User: The target is a DUF1311 domain-containing protein from Marimonas, possibly a single domain of it: MTVKRVLTATVFCLGQATVPVLAGVDLTAAETCMAQQIASGQNPALCLDTAHADCLLSPADAPAVATLCFTEARKAWDAGIAAEMARIRDNAPEKIAAIAAIEVKYDLLTGLTQCDRMEELAKVASEEPADSIQRQKARCTASSAGLAYLRLRYRGSDIE

The starting nanobody, numbered sequentially along its chain: DVQLQASGGGSVQAGGSLRLSCVASQNINNFLSMGWYRQVPGSQRERVALIKYGRTKIAGSVEGRFTISRDNAKNSIYLQMNNLKPEDSAVYYCRAFGSNTYWGQGTQVTVSS

The predicted pose of the binder on its target:
Amino acid sequence: MTVKRVLTATVFCLGQATVPVLAGVDLTAAETCMAQQIASGQNPALCLDTAHADCLLSPADAPAVATLCFTEARKAWDAGIAAEMARIRDNAPEKIAAIAAIEVKYDLLTGLTQCDRMEELAKVASEEPADSIQRQKARCTASSAGLAYLRLRYRGSDIE
Amino acid sequence: DVQLQASGGGSVQAGGSLRLSCVASQNINNFLSMGWYRQVPGSQRERVALIKYGRTKIAGSVEGRFTISRDNAKNSIYLQMNNLKPEDSAVYYCRAFGSNTYWGQGTQVTVSS
């Protein structure tokens, strides 16, 4: 990663004003949405489309753009999971942290398995182009990681 | 930035009651949980009660005597403390948990024999 020393790569210096979506997801806004949905008896899974709004607005005729957007969102959700697991390990008894780790692992695995099933079915049963199928899968995996993150945050709200 | 203002402490005889209030500077539905903690000088702060949507938890040492509640319209949580005992004397703090952890400044409860 020497990129830093020079090339400036780049041009990243400008656009700013809160380059808001380069990390892909505003984790604070997603958590606040979940808290409000739970408070009103609603489904917090609705918060995932809100968190992915920029990805969902990508042009339909350029699915690869949306795929990249969802891939970055997935990375942000994964980083959120890692950060919350670190917080739990630092602040809860070892057994409680182990339970949380098992729960988030299987929440994620279950969602990712369904994304694989949906991809296989689309390849066999639909006429969708391959890049559209990949977009649908990228959205599915980002949403699965997002839901796993939000559930982990809610379970962890008893700690500390 | 979030501010929590705790109030309602004071002195009371054993067997008496007090109600603590904690008012937040923003909508308490933005937090994943809220709670009451207490601390006697020289000891670690301990959780007395927790409230999050769908459930509450009360510490075993005060179960049956203390109740936590919330009022969304007033952005507040409360701790109703009944049948107070001298060992309940402490500084009581409210806490809100969400993207960050926020603490109130505390309110003193003193229970005399």

Advisor: Every structure and binding outcome here is predicted rather than measured.

User: Does Tyr53Glu/Arg55Tyr do anything to binding?

Advisor: Yes, it strengthens predicted binding and becomes the baseline. Both swaps are in CDR2. Glu53 rests against target Ile38 and Ala39, as tyrosine did. Arg55 had no stable contact, whereas Tyr55 packs against and hydrogen-bonds to target Asp158. Binder Arg95 also leaves the like-charged target Arg87. Neither swap can be credited alone.

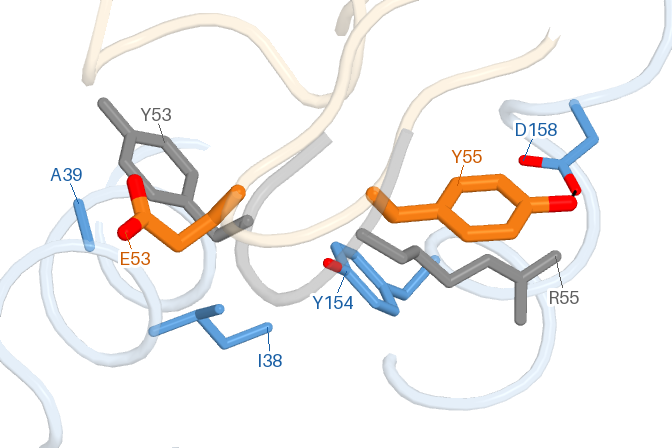
Tyr53Glu/Arg55Tyr near target Ile38, Ala39 and Asp158, with old side chains gray, new ones orange and target residues blue. These views use one predicted model apiece and draw its polar contacts as dashes; the description keeps to bonds found in a majority of the models.

User: Would the nanobody bind better or worse after Lys52Ile?

Advisor: Far worse, by prediction, with no reliable pose. In CDR2, Lys52 forms a salt bridge with target Asp158 and hydrogen-bonds to target Ser157 and the Tyr154 backbone. Isoleucine's hydrocarbon side chain can do neither, which probably explains the loss.

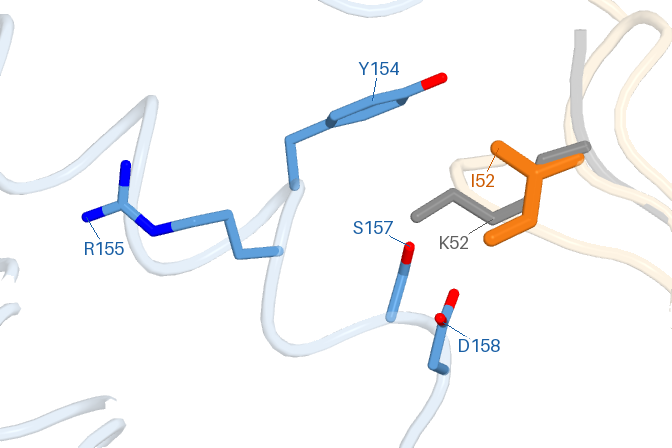
Lys52Ile overlaid on the earlier pose, near target Tyr154, Ser157 and Asp158.

User: Is binding diminished with Phe97Gln?

Advisor: Yes, predicted binding falls sharply. The CDR3 ring lies against target Arg87, Arg153 and Ser157, while glutamine keeps only Ser157. An aromatic face likely suits those arginines better than a small amide.

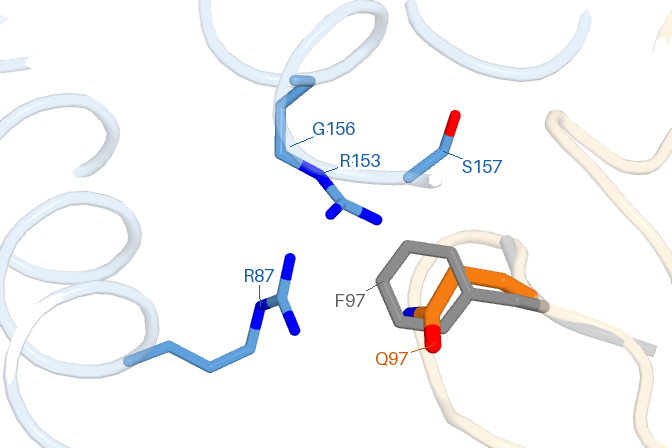
Phe97Gln near target Arg87, Arg153 and Ser157.

User: Is Ile58Tyr/Gly98Leu a help, a hindrance or neither?

Advisor: A hindrance, the prediction says. Position 58 in CDR2 makes no lasting contact either way. In CDR3, Leu98 keeps glycine's backbone hydrogen bond to target Arg153 and adds packing on target Thr28 and Glu31, but binder Lys57 loses its salt bridge to target Asp158. Either swap could be responsible.

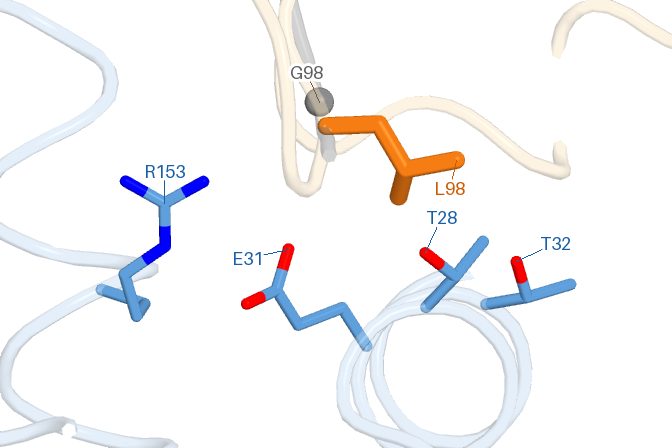
Gly98Leu near target Thr28, Glu31 and Arg153.

User: Is Gly98Val a neutral change?

Advisor: No, it is predicted to be detrimental. Valine touches target Glu31, but the backbone bond to target Arg153 disappears, as does the salt bridge from binder framework Arg47 to target Glu160. Branching so near the backbone may unsettle the loop.

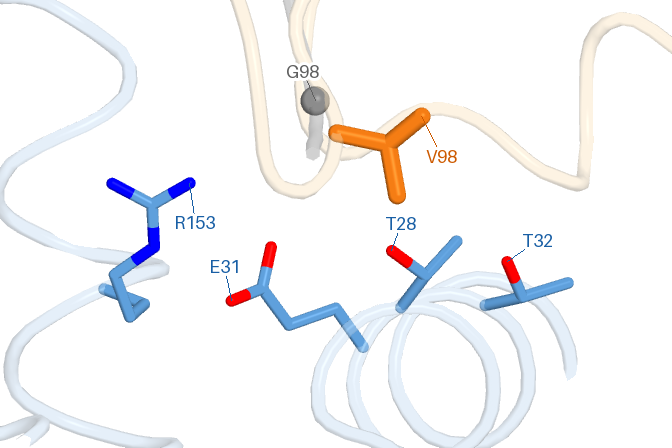
Gly98Val near target Glu31 and Arg153.

User: Does Arg95Phe/Ser99Arg affect binding?

Advisor: Yes, it greatly weakens predicted binding, leaving no trustworthy pose. In CDR3, Arg95 only grazed target Ile159 and Glu160, while Ser99 packed on target Thr28 and bonded through its backbone to target Glu31. Lost charge at 95 or added bulk at 99 could each be to blame.

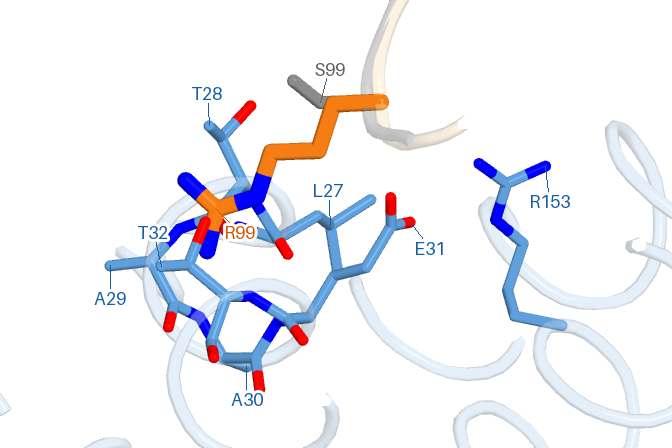
Ser99Arg overlaid on the earlier pose, near target Thr28 and Glu31.

User: Better or worse after Asn30His/Phe31Tyr?

Advisor: Much worse, as modelled. In CDR1, His30 preserves asparagine's packing on target Thr32 and hydrogen bond to target Gln36, and either ring at 31 just brushes target Ala35. Binder Arg47 loses target Glu160, but the local contacts don't explain such a drop.

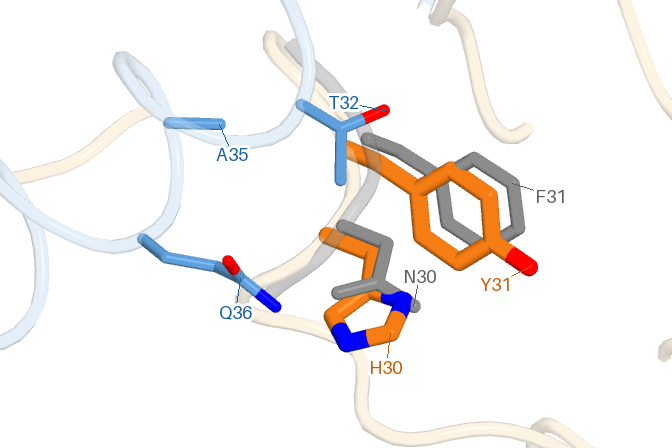
Asn30His/Phe31Tyr near target Thr32, Ala35 and Gln36.

User: Does Ser33Arg diminish binding?

Advisor: Yes, severely in the prediction, and no dependable pose emerges. Ser33 in CDR1 sits against target Ser157 and hydrogen-bonds to its backbone. So close an approach probably leaves no room for arginine.

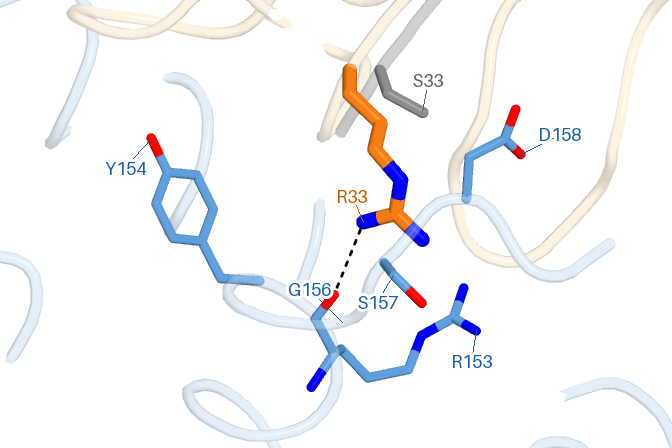
Ser33Arg overlaid on the earlier pose, near target Ser157 and Asp158.

User: What's your verdict on Tyr55Gly?

Advisor: A major hindrance to predicted binding. Glycine gives up tyrosine's contacts with target Asp158, and binder Leu32 and Arg47 lose target Glu31 and Glu160, respectively. Since the losses spread beyond the swap, glycine's flexibility may be loosening CDR2 and shifting the fit.

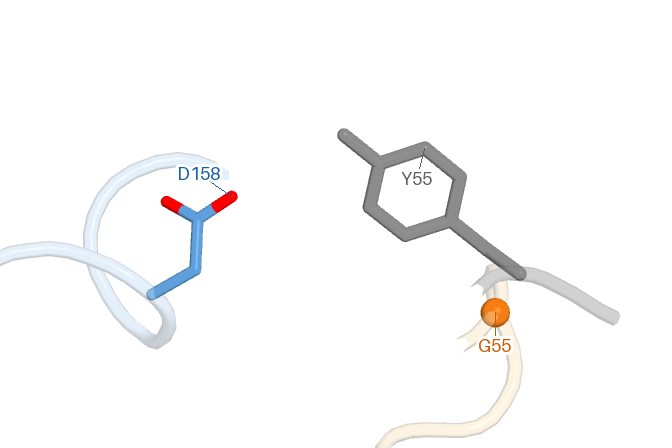
Tyr55Gly near target Asp158.

User: Is Gly98Lys neutral for binding?

Advisor: No, it is computed to be very detrimental. Despite its positive charge, lysine only skims target Glu31, along with Thr28, Thr32 and Arg153. Position 98 loses its backbone bond to target Arg153, which binder Ser99 picks up, suggesting a displaced loop.

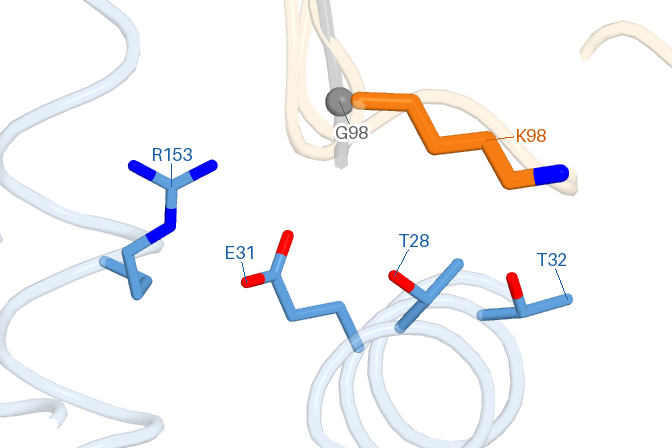
Gly98Lys near target Thr28, Glu31, Thr32 and Arg153.

User: Does Leu32Phe/Leu50Thr change binding?

Advisor: Yes, predicted binding is far weaker. In CDR1, Phe32 keeps leucine's contacts with target Glu31, Arg153 and Ser157, adding Met34, Ala35 and Tyr154. In CDR2, Thr50 still meets target Asp158. However, binder Tyr55 loses its hydrogen bond to that aspartate, and binder Arg47 its salt bridge. The extra packing may cost polar contacts, though the swaps can't be separated.

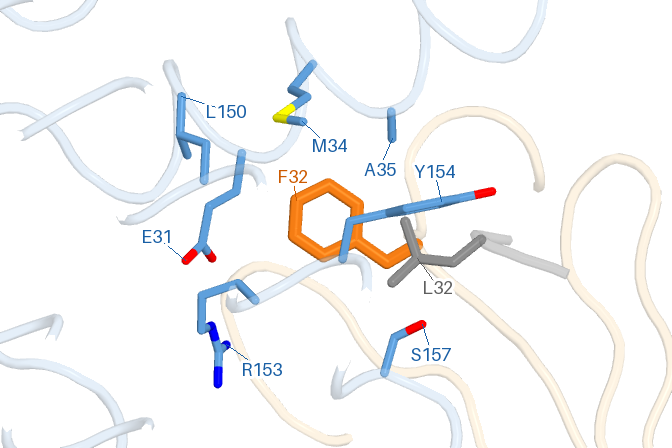
Leu32Phe near target Glu31, Met34, Arg153 and Tyr154.

User: Would Ser33Thr/Gly98Trp bind better or worse?

Advisor: Far worse, going by the prediction, which finds no convincing pose. Both swaps add bulk where small binder residues hydrogen-bond to the target, Ser33 to Ser157 and Gly98 to Arg153. Crowding at either is plausible.

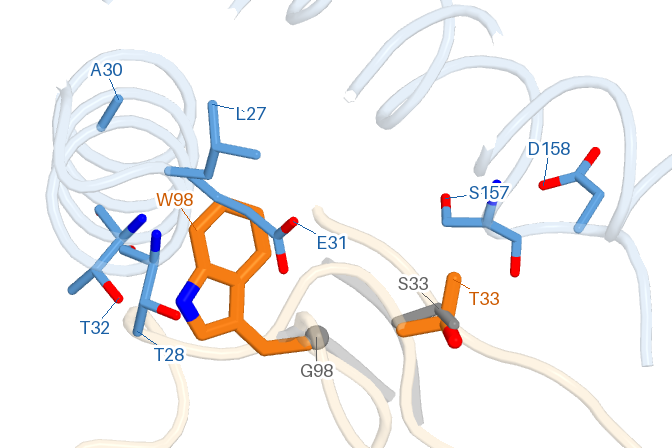
Ser33Thr/Gly98Trp overlaid on the earlier pose, near target Glu31, Thr32 and Ser157.

User: Is binding reduced by Glu53Tyr/Gly98Arg?

Advisor: No, it is expected to be about the same, so the baseline stays. Tyr53 still packs on target Ile38 and Ala39, adding a hydrogen bond to the latter's backbone. Arg98 retains the backbone bond to target Arg153, packs on target Thr28, Glu31 and Thr32, and hydrogen-bonds to Thr32. Position 98 can therefore hold a large residue, although Tyr53 may be offsetting a cost.

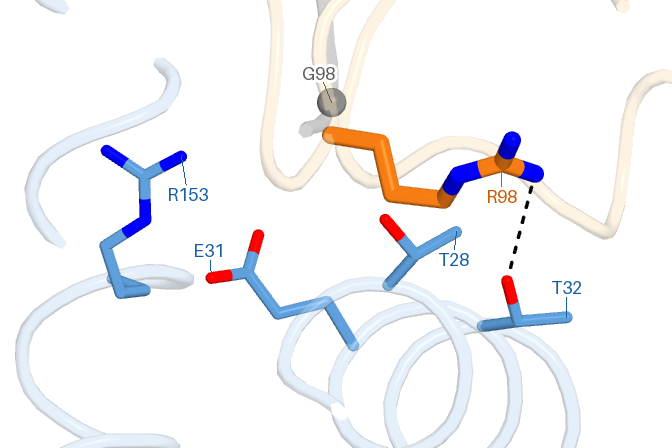
Gly98Arg near target Thr28, Glu31, Thr32 and Arg153.

User: Does Glu53Val/Ser99Gln help, hinder or neither?

Advisor: It helps predicted binding and becomes the baseline. Val53 keeps the contacts with target Ile38 and Ala39, nonpolar residues that should suit it. Gln99 retains serine's contacts, reaches target Leu27, and adds hydrogen bonds to target Glu31 and Tyr149. Its longer polar side chain plausibly contributes, but the credit belongs to the pair.

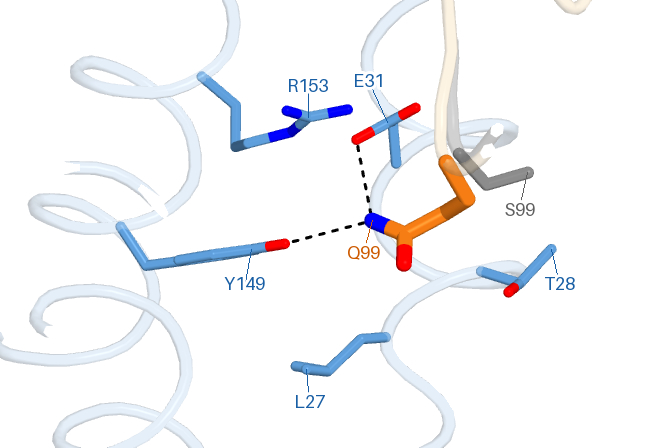
Ser99Gln near target Leu27, Thr28, Glu31 and Tyr149.

User: Is Tyr55Asp a neutral swap?

Advisor: No, it is predicted to be beneficial, and it is carried forward. Asp55 drops tyrosine's contacts with target Asp158 and makes no stable ones of its own. Elsewhere, binder Tyr37 gains a hydrogen bond to target Glu160, binder Leu32 reaches target Met34, and binder Lys52 packs on target Asp158 while losing its bond to Ser157. The benefit seems indirect, perhaps through loop shape. The ring is thus dispensable, so its absence alone hardly explains glycine's result.

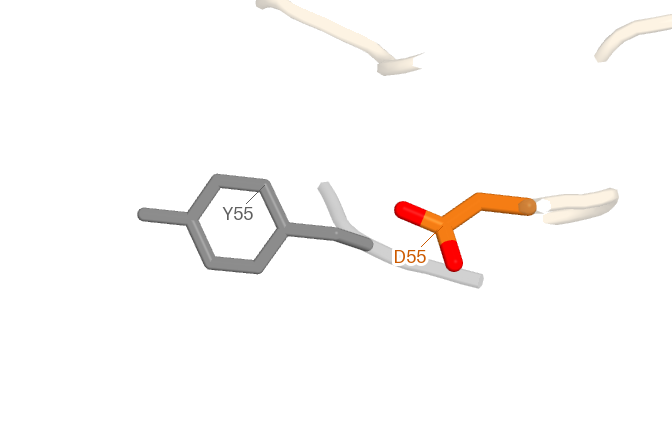
Tyr55Asp with the old binder overlaid on the new pose, and no target residue near enough to draw.

User: Does Leu32Gly/Phe97Leu do anything to binding?

Advisor: Yes, it weakens predicted binding drastically, and no credible pose remains. Leu32 nestled among target Glu31, Met34, Arg153, Tyr154 and Ser157, and Phe97 shared Arg153 and Ser157 with it. Shrinking both probably hollows out the interface.

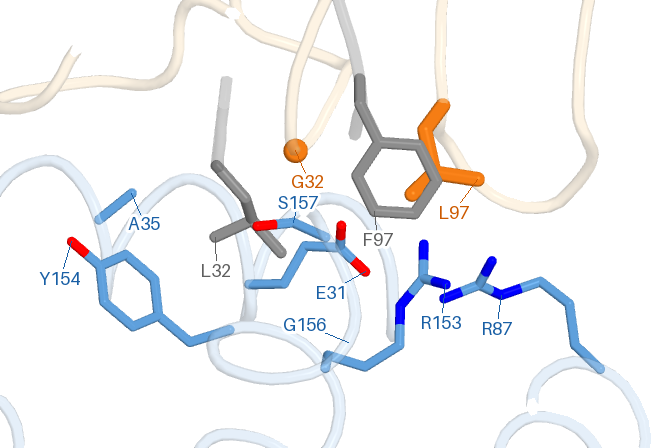
Leu32Gly/Phe97Leu near target Arg87, Arg153, Tyr154 and Ser157.

User: Better or worse with Lys52Gln/Val53Ala?

Advisor: Much worse by prediction, again without a reliable pose. Glutamine lacks lysine's charge beside target Asp158, and alanine offers less surface than valine did to target Ala35, Ile38, Ala39 and Tyr154. The result echoes Lys52Ile, though either swap may contribute.

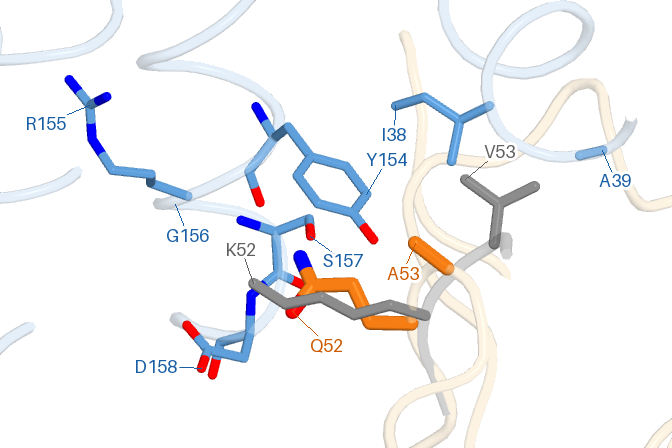
Lys52Gln/Val53Ala overlaid on the earlier pose, near target Ile38, Tyr154 and Asp158.

User: Which design comes out best?

Advisor: The one carrying Tyr53Val/Arg55Asp/Ser99Gln relative to the start. It has a confidently modelled interface and is predicted to bind far better: DVQLQASGGGSVQAGGSLRLSCVASQNINNFLSMGWYRQVPGSQRERVALIKVGDTKIAGSVEGRFTISRDNAKNSIYLQMNNLKPEDSAVYYCRAFGQNTYWGQGTQVTVSS

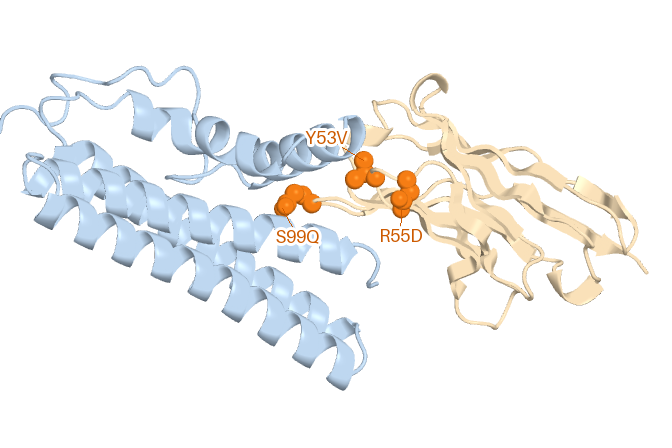
The final complex, with the target pale blue, the binder pale orange and side chains that differ from the start as orange spheres.

User: What does this target want from a binder?

Advisor: The predictions favor a close fit around target Arg153 through Glu160: lysine at binder position 52 beside Asp158, a small serine at 33 against Ser157, leucine at 32, and an aromatic ring at 97 against Arg87 and Arg153. Binder Tyr37 and Arg47 supply polar partners for target Glu160.

Along the target's Leu27 to Ala39 stretch, they favor keeping binder Asn30 and pairing a nonpolar valine at 53 with a hydrogen-bonding glutamine at 99. Aspartate is preferred at 55, despite making no steady contact. Glycine is the safest choice at 98, with arginine tolerated alongside Tyr53.

They disfavor replacing binder Lys52 or Phe97, adding bulk at 33, glycine at 55, and valine or lysine at 98. Extra packing is no guarantee of better predicted binding, particularly when polar contacts with target Asp158 and Glu160 are lost.